# Mutating a minibinder against peptidoglycan-associated lipoprotein

The surface considered here, on the peptidoglycan-associated lipoprotein of Mesorhizobium japonicum, runs from an N-terminal stretch rich in alanine, leucine and glycine, across a strand bearing arginine and phenylalanine, to residues near the C-terminus.

Target sequence: CASKKTPNNAADLGLNGAGAATPGSAQDFTVNIGDRIFFDTDSSSIRADAQTTLARQAQWLNQYKQYAIVVEGHADERGTREYNLALGARRAAAARDFLVSKGVASSRLKTISYGKERPVAVCDDISCWSQNRRAVTTLSGAGS

The binder has 79 residues and three helices, and initially has no reliably predicted position on the target.

Starting binder: SPPSPAVLARMRAQFREIFERAIRFFEENSEGNEERRKALRQFRKMLAQLESMDDAQLENRVAYYNELEKKVKLFLAQQ

In silico complex, binder last:
Amino acid sequence: CASKKTPNNAADLGLNGAGAATPGSAQDFTVNIGDRIFFDTDSSSIRADAQTTLARQAQWLNQYKQYAIVVEGHADERGTREYNLALGARRAAAARDFLVSKGVASSRLKTISYGKERPVAVCDDISCWSQNRRAVTTLSGAGS
Amino acid sequence: SPPSPAVLARMRAQFREIFERAIRFFEENSEGNEERRKALRQFRKMLAQLESMDDAQLENRVAYYNELEKKVKLFLAQQ
């Protein structure tokens, strides 16, 4: 007969996180450094908090040069698809340019805009929209 | 607009509470269970990180922590 208790496997919690990530792994970057920055409404200007995050990303990327980098730009749902595609492109370019200014080789960097097509959450309130106004630094190439 | 400092402080308190619940559970329920001992170490490290990270780092982790909170609540409810 089946066990009377529920499964209690701690691995099911998805603790692919901070404490166990190997230095220099993609997981280390995503969890420990932070892979994204956020923008104000209708803006592609790099906020002061975002500058701090991007500087940490650049330091890490300059240490682990095996990675090619794609910076993805995103927007919240408001406005036309065409407007948000352009805004996402400007956000990705701003983040890329900041990384280059911190010494990341431009040959490692590409940009793409998803506009409003890849929301983190689909919802109607301001806190969800702020999560969608972002640029995400993604890693590729290193045996993955 | 970015979340206010007050909203972020509320989120810190929320995440702290669930990490502390997990830690308490695993401190009491990890004997003979290597997966649970590993989870305990991971939660302790995440709690220390949560307490030391700045608002920009927290904002970057919100989506991950929200999903983790859901899983921890379900896991604990099944115990």

Every structure and binding outcome below is computed rather than measured. Each mutant is made from, and compared with, the best design so far, called the reference.

## Phe26Thr, Phe43Leu and Lys71Leu

Swapping in Phe26Thr, Phe43Leu and Lys71Leu is predicted to leave a weaker binder. The mutations remove two aromatic rings and a positive charge, but neither design docks convincingly, so contacts cannot explain the decline. The starting design remains the reference.

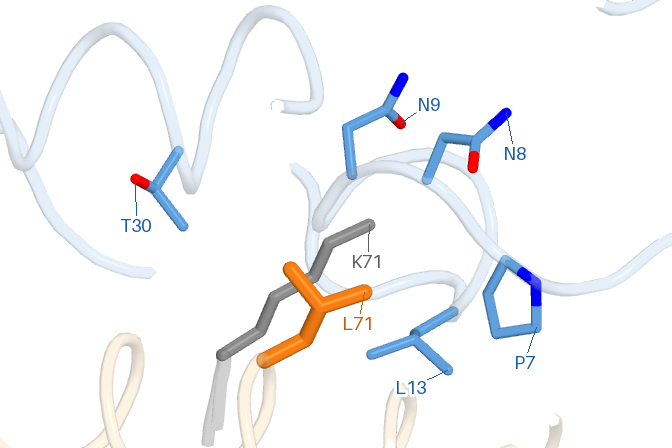
Lys71Leu near target Asn9 and Leu13, with the old binder overlaid on the new pose, the old side chain gray, the new one orange and target residues blue. The close-ups each come from a single predicted structure, whose polar contacts are dashed; some don't hold up in repeat predictions, and the text doesn't count them.

## Ser1Trp, Ala39Met and Gln49Leu

Together, Ser1Trp, Ala39Met and Gln49Leu are likely detrimental to binding. Adding hydrophobic surface at the binder's N-terminus and on helix 2 yields no dependable interface to interpret, and the mutations are dropped.

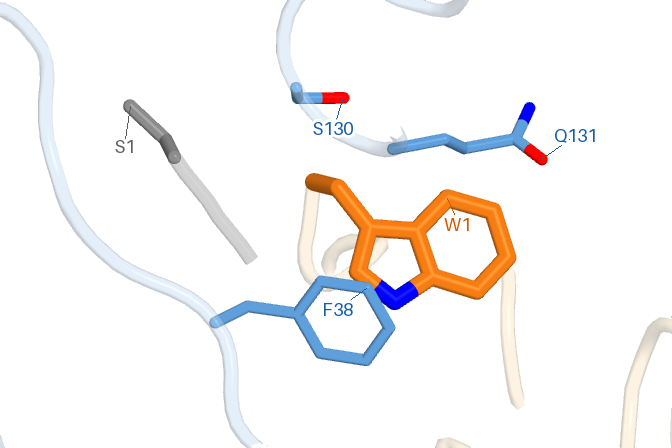
Ser1Trp near target Phe38, Ser130 and Gln131, with the old binder overlaid on the new pose.

## Asn60Ala

Asn60Ala renders the binder neither more nor less potent in the prediction. Its placement is uncertain with or without this helix 3 amide, so the result says little about the position. The reference stands.

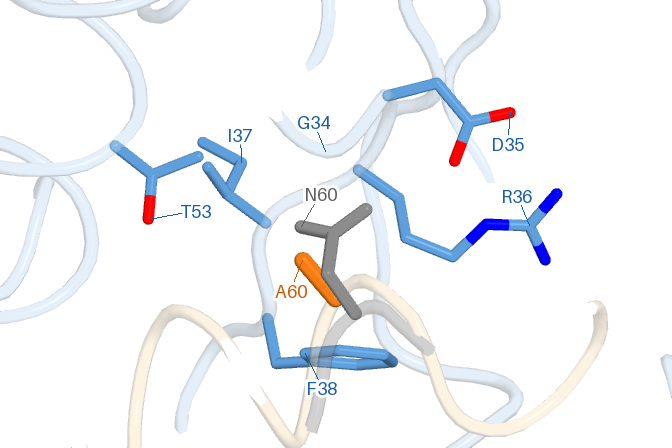
Asn60Ala beside target Gly34, Asp35 and Arg36.

## Pro2Phe, Met46Leu and Gln57Leu

Introducing Pro2Phe, Met46Leu and Gln57Leu is predicted to give a far stronger binder. A defined complex emerges, in which binder Phe2 rests against target Ser130, Leu46 on helix 2 against target Ala18, and Leu57 on helix 3 against target Asn32.

These nonpolar side chains may settle the binder by covering separate parts of the site, although their individual contributions are unknown. This mutant becomes the reference.

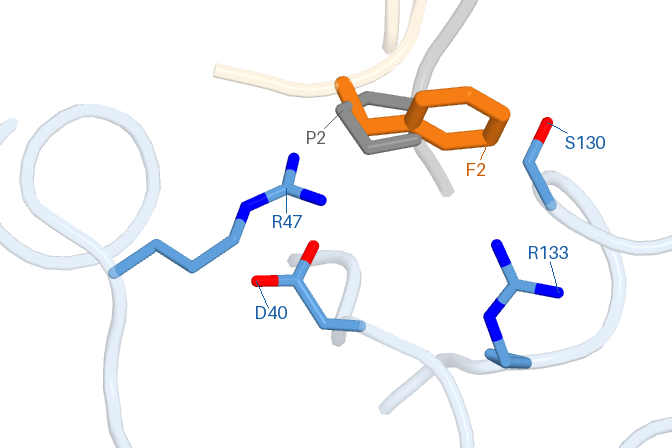
Pro2Phe among target Asp40, Arg47, Ser130 and Arg133.

## Arg36Ile, Gln42Tyr and Gln79Asp

The combination of Arg36Ile, Gln42Tyr and Gln79Asp is likely very harmful to binding. In the reference, binder Gln42 lies against target Leu15 and Ala18, while binder Arg36 and Gln79 only graze target Ala10 and Asn8, respectively. The mutant loses its defined placement and is discarded. Tyrosine may crowd the interface, but the charge changes could also matter.

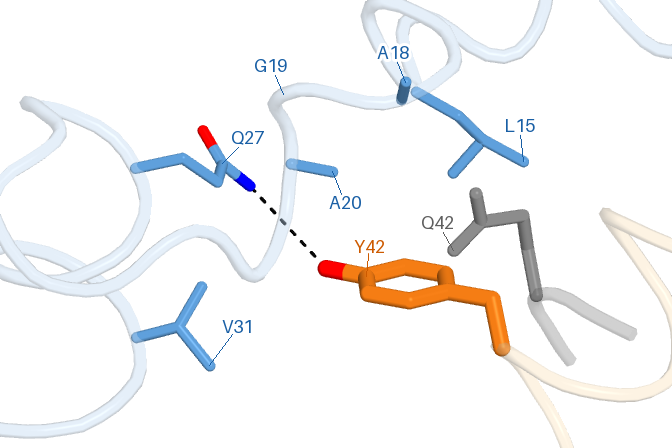
Gln42Tyr near target Leu15, Ala18 and Gly19.

## Asn60Ala in the Phe2, Leu46, Leu57 background

Asn60Ala now renders the binder much less potent in the model. Binder Asn60 sits against target Gly34 and Arg36 and hydrogen-bonds to the backbone of target Asp35 and Arg36. A methyl group cannot make such bonds, which plausibly explains why docking becomes uncertain. Asn60 stays, and the case shows how a mutation can look harmless until there is an interface to disrupt.

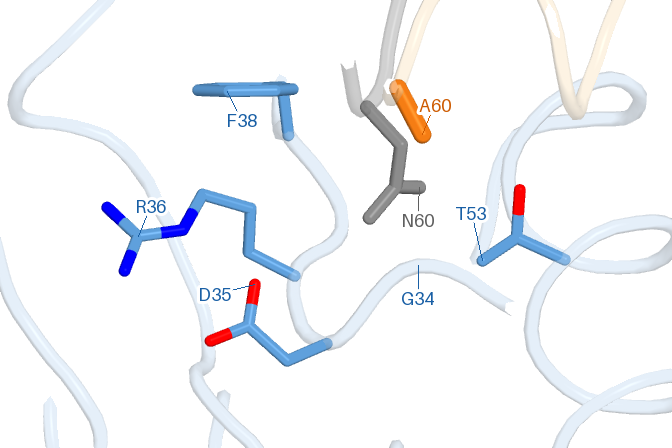
Asn60Ala beside target Gly34, Asp35, Arg36 and Phe38.

## Phe2Pro, Gln42Ile, Leu57Glu and Asn60Ala

Swapping in Phe2Pro, Gln42Ile, Leu57Glu and Asn60Ala is expected to weaken binding greatly. The mutant gives up the Asn60 hydrogen bonds, puts a charge where leucine meets target Asn32, and alters the side chains facing target Ser130, Leu15 and Ala18. No clear arrangement survives, and the set is rejected without a single identifiable cause.

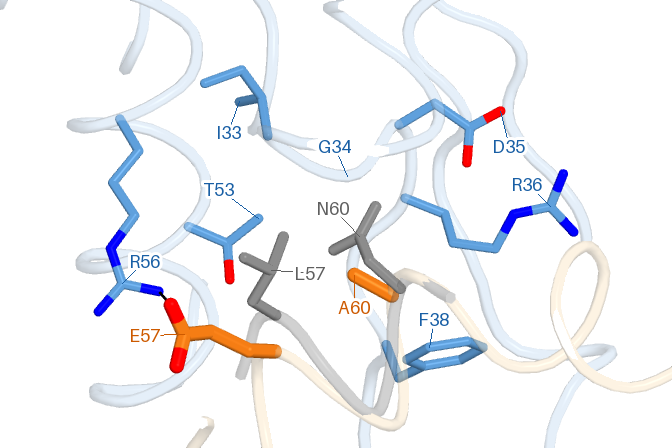
Asn60Ala and Leu57Glu near target Gly34, Arg36 and Arg56.

## Phe2Pro and Asn60Ala

The pair Phe2Pro and Asn60Ala is likely neutral for binding. Binder Ala60 only brushes the target around Arg36, but Pro2 lies against target Arg47 and Asp49, and the backbone of binder Ser1 hydrogen-bonds to target Asp40 and Arg47. Binder Lys45 gains contact with target Gly19, while binder Gln42, Tyr64 and Leu68 lose interactions along the same stretch.

The rearranged binder N-terminus may compensate for the missing amide, so the cost of Asn60Ala depends on context. The reference is unchanged.

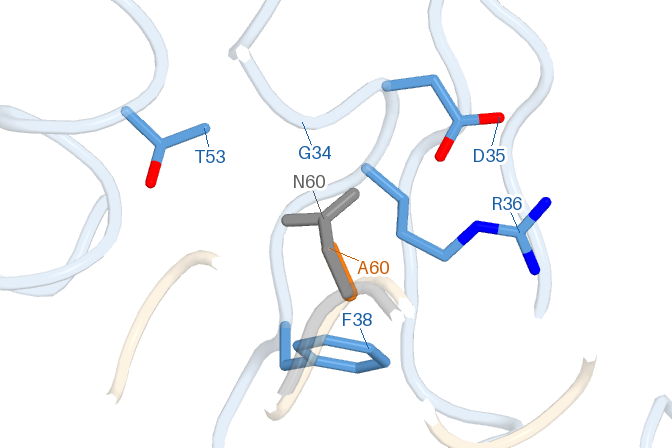
Asn60Ala near target Asp35, Arg36 and Phe38.

## Phe2Gly, Leu46Met, Leu57Ala and Gln78Ala

Phe2Gly, Leu46Met, Leu57Ala and Gln78Ala render the binder far less potent by prediction. Glycine and alanine remove bulk that meets target Ser130 and Asn32, flexible methionine returns opposite target Ala18, and binder position 78 loses a glutamine that skims target Thr6 to Asn8. Reduced packing may explain why the complex is no longer well defined. None is kept.

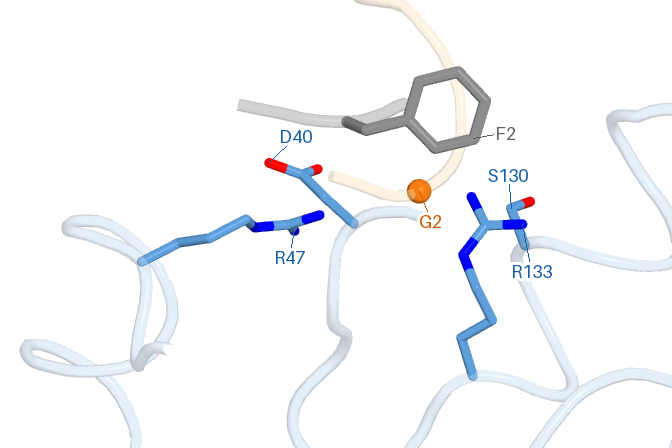
Phe2Gly near target Asp40, Arg47 and Ser130.

## Ala39Met and Asn60Lys

Substituting Ala39Met and Asn60Lys is predicted to leave a much weaker binder. Binder Ala39 lightly touches target Ala10 and Leu15, where methionine may not fit. Lysine replaces the hydrogen-bonding amide and could bring positive charge near target Arg36. Either might account for the loss of reliable docking, and both are dropped.

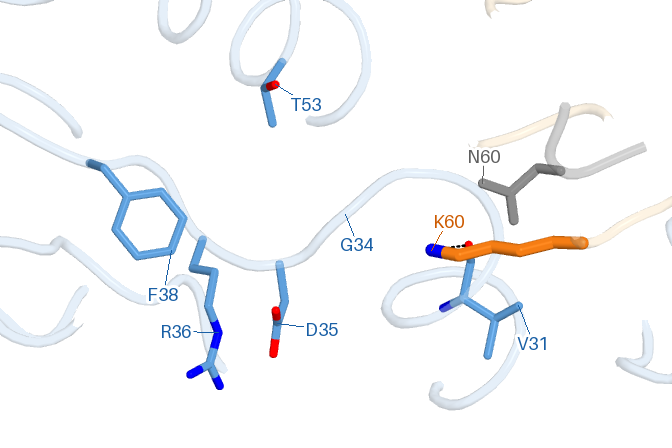
Asn60Lys beside target Gly34, Asp35 and Arg36.

## Phe2Trp, Ala39Glu, Leu46Tyr and Glu59Tyr

Relative to the reference, Phe2Trp, Ala39Glu, Leu46Tyr and Glu59Tyr are likely detrimental to binding. Binder Glu59 lies on target Phe38 and forms a salt bridge with target Arg47, which tyrosine cannot preserve. The other mutations enlarge the side chains facing target Ser130 and Ala18 and add charge near target Leu15. The mutant's placement is too uncertain to separate these effects, and the reference stands.

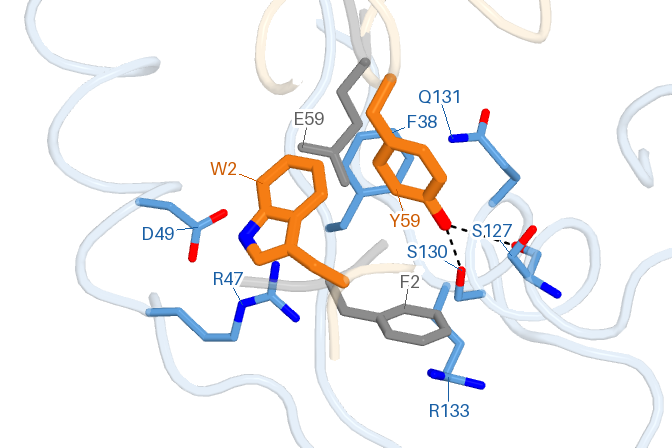
Glu59Tyr and Phe2Trp near target Phe38, Arg47 and Ser130.

## Glu28Lys, Glu59Leu, Tyr64Glu and Val72Thr

Glu28Lys, Glu59Leu, Tyr64Glu and Val72Thr leave predicted potency about the same. Binder Leu59 still covers target Phe38, giving up the salt bridge but also the likely repulsion from target Asp49. Binder Glu64 lacks tyrosine's hydrogen bond to the backbone of target Gly14. Binder position 28 makes no lasting contact, and position 72 still grazes target Leu13.

Gains elsewhere, including a hydrogen bond from binder Gln78 to target Asn8, may balance the losses. The set is not adopted.

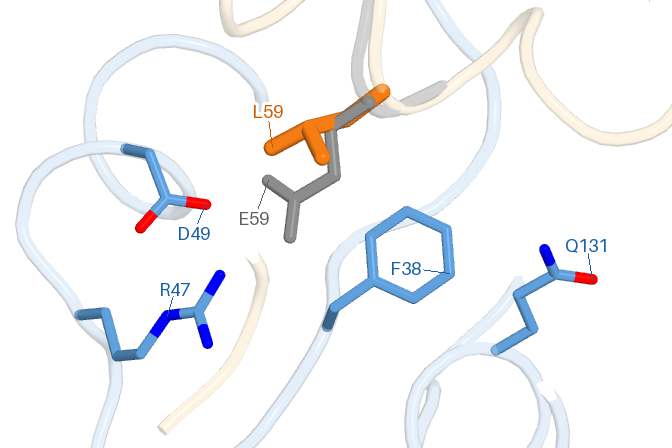
Glu59Leu beside target Phe38, Arg47 and Asp49.

## Phe2Tyr

Swapping in Phe2Tyr is expected to give an equally good binder. The ring, now carrying a hydroxyl, moves from target Ser130 to target Arg47 and Asp49. Other contacts are traded, apparently evenly: binder Val7 gains target Ile126, for example, while binder Gln42 leaves target Ala18. Phe2 is retained.

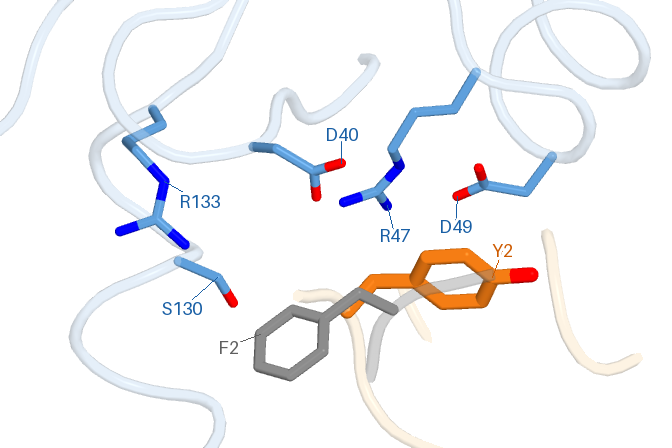
Phe2Tyr among target Arg47, Asp49 and Ser130.

## Ala63Leu

Ala63Leu is likely of slight benefit to binding. Alanine on helix 3 scarcely reaches target Val120 and Gln131, whereas leucine packs against Val120. This nonpolar pairing probably supplies the gain, although neighboring binder Val62 loses contact with target Gln131. The mutant becomes the reference.

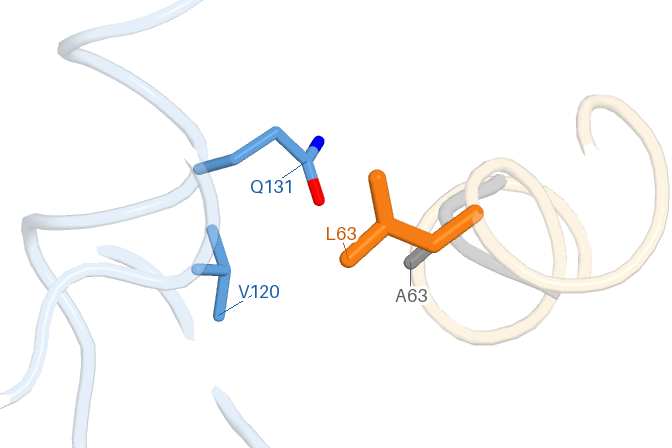
Ala63Leu beside target Val120 and Gln131.

## Glu34Pro, Arg37Glu, Asn66Thr and Glu69Met

Glu34Pro, Arg37Glu, Asn66Thr and Glu69Met render the binder slightly more potent in the model. None of these positions on helices 2 and 3 consistently touches the target, before or after. Binder Phe2 gains contact with target Ser127, and binder Arg61 loses its hydrogen bond to target Gly17. The contacts do not clearly explain the improvement, but all four mutations are carried forward.

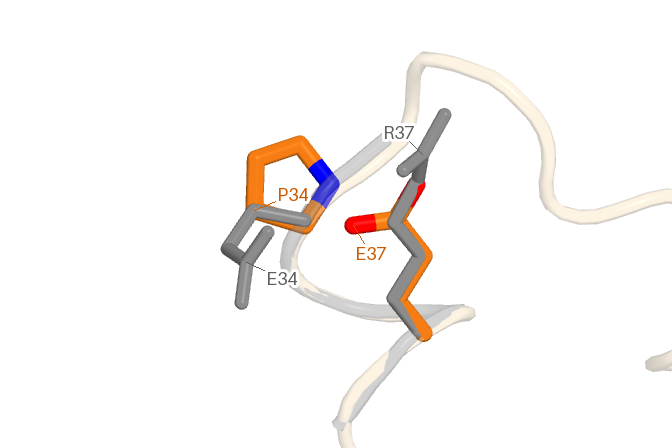
Glu34Pro and Arg37Glu, with no target residue close enough to be drawn.

## Phe2Tyr, Ala39Trp, Phe43Leu and Ala56Tyr

Introducing Phe2Tyr, Ala39Trp, Phe43Leu and Ala56Tyr is predicted to leave a far weaker binder. Large rings replace alanines close to target Ala10, Leu15 and Thr52, while binder position 43 loses the ring that covers target Leu13 and Leu15. Docking becomes unreliable. Since Phe2Tyr alone is tolerated in an earlier background, crowding or lost packing at the other positions seems more plausible. The set is rejected.

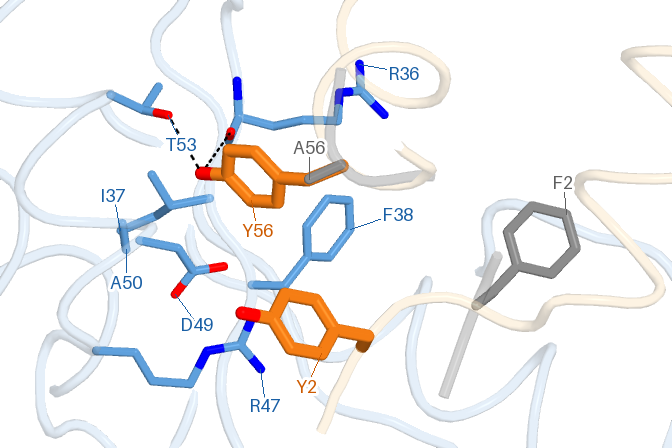
Ala56Tyr and Phe2Tyr near target Phe38, Arg47 and Thr53, with the old binder overlaid on the new pose.

## Val62Ile and Val72Thr

Together, Val62Ile and Val72Thr are likely beneficial for binding. On helix 3, the longer Ile62 just reaches target Gln131, and the more polar Thr72 keeps valine's light contact with target Leu13. Binder Arg61 recovers its hydrogen bond to the backbone of target Gly17, while binder Phe26 leaves target Leu13. A subtle repositioning may be responsible, though neither mutation can be credited alone. Both are kept.

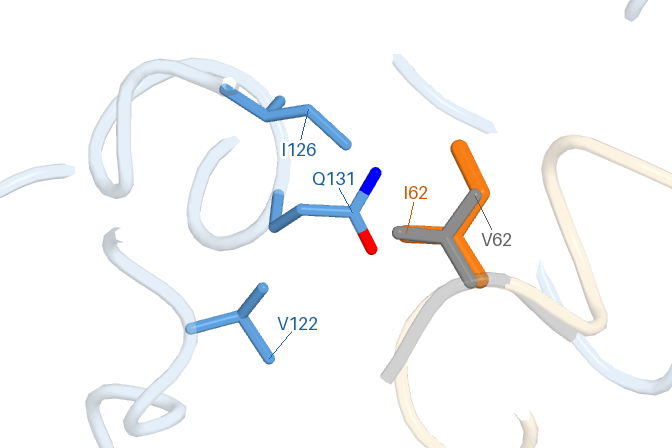
Val62Ile near target Val122, Ile126 and Gln131.

## What the target wants from a binder

The best design combines Pro2Phe, Glu34Pro, Arg37Glu, Met46Leu, Gln57Leu, Val62Ile, Ala63Leu, Asn66Thr, Glu69Met and Val72Thr. It is predicted to bind far better than the starting design, with moderate confidence in its interface.

Final binder: SFPSPAVLARMRAQFREIFERAIRFFEENSEGNPEREKALRQFRKLLAQLESMDDALLENRILYYTELMKKTKLFLAQQ

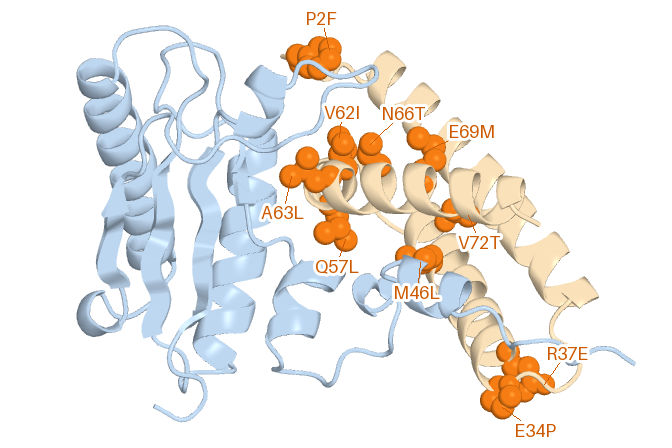
The final complex, with the target pale blue, the binder pale orange and side chains that differ from the start as orange spheres.

The predictions favor nonpolar cover for the target's N-terminal stretch. Binder Phe43 and Leu68 meet target Leu13 and Leu15, binder Phe75 meets target Leu13, and binder Leu46 meets target Ala18. Leucine also suits binder position 57, against target Asn32, and position 63, against target Val120. Of these, only Leu63 is tested alone.

Where the target offers backbone, the modelled interface uses hydrogen-bonding side chains. Binder Asn60, facing target Asp35 and Arg36, is the best supported, while binder Gln42, Arg61 and Tyr64 engage target Leu15, Gly17 and Gly14, respectively. Binder Asp54 and Glu59 pair with target Arg56 and Arg47, although one mutant tolerates leucine at 59. Binder position 2 accepts phenylalanine or tyrosine.

The predictions disfavor replacing binder Asn60, except with alanine alongside Pro2. They also disfavor combinations that enlarge binder Ala39, shrink Phe43, make Gln42 hydrophobic, or make Leu57 small or charged, though each of these warnings rests on several mutations made together.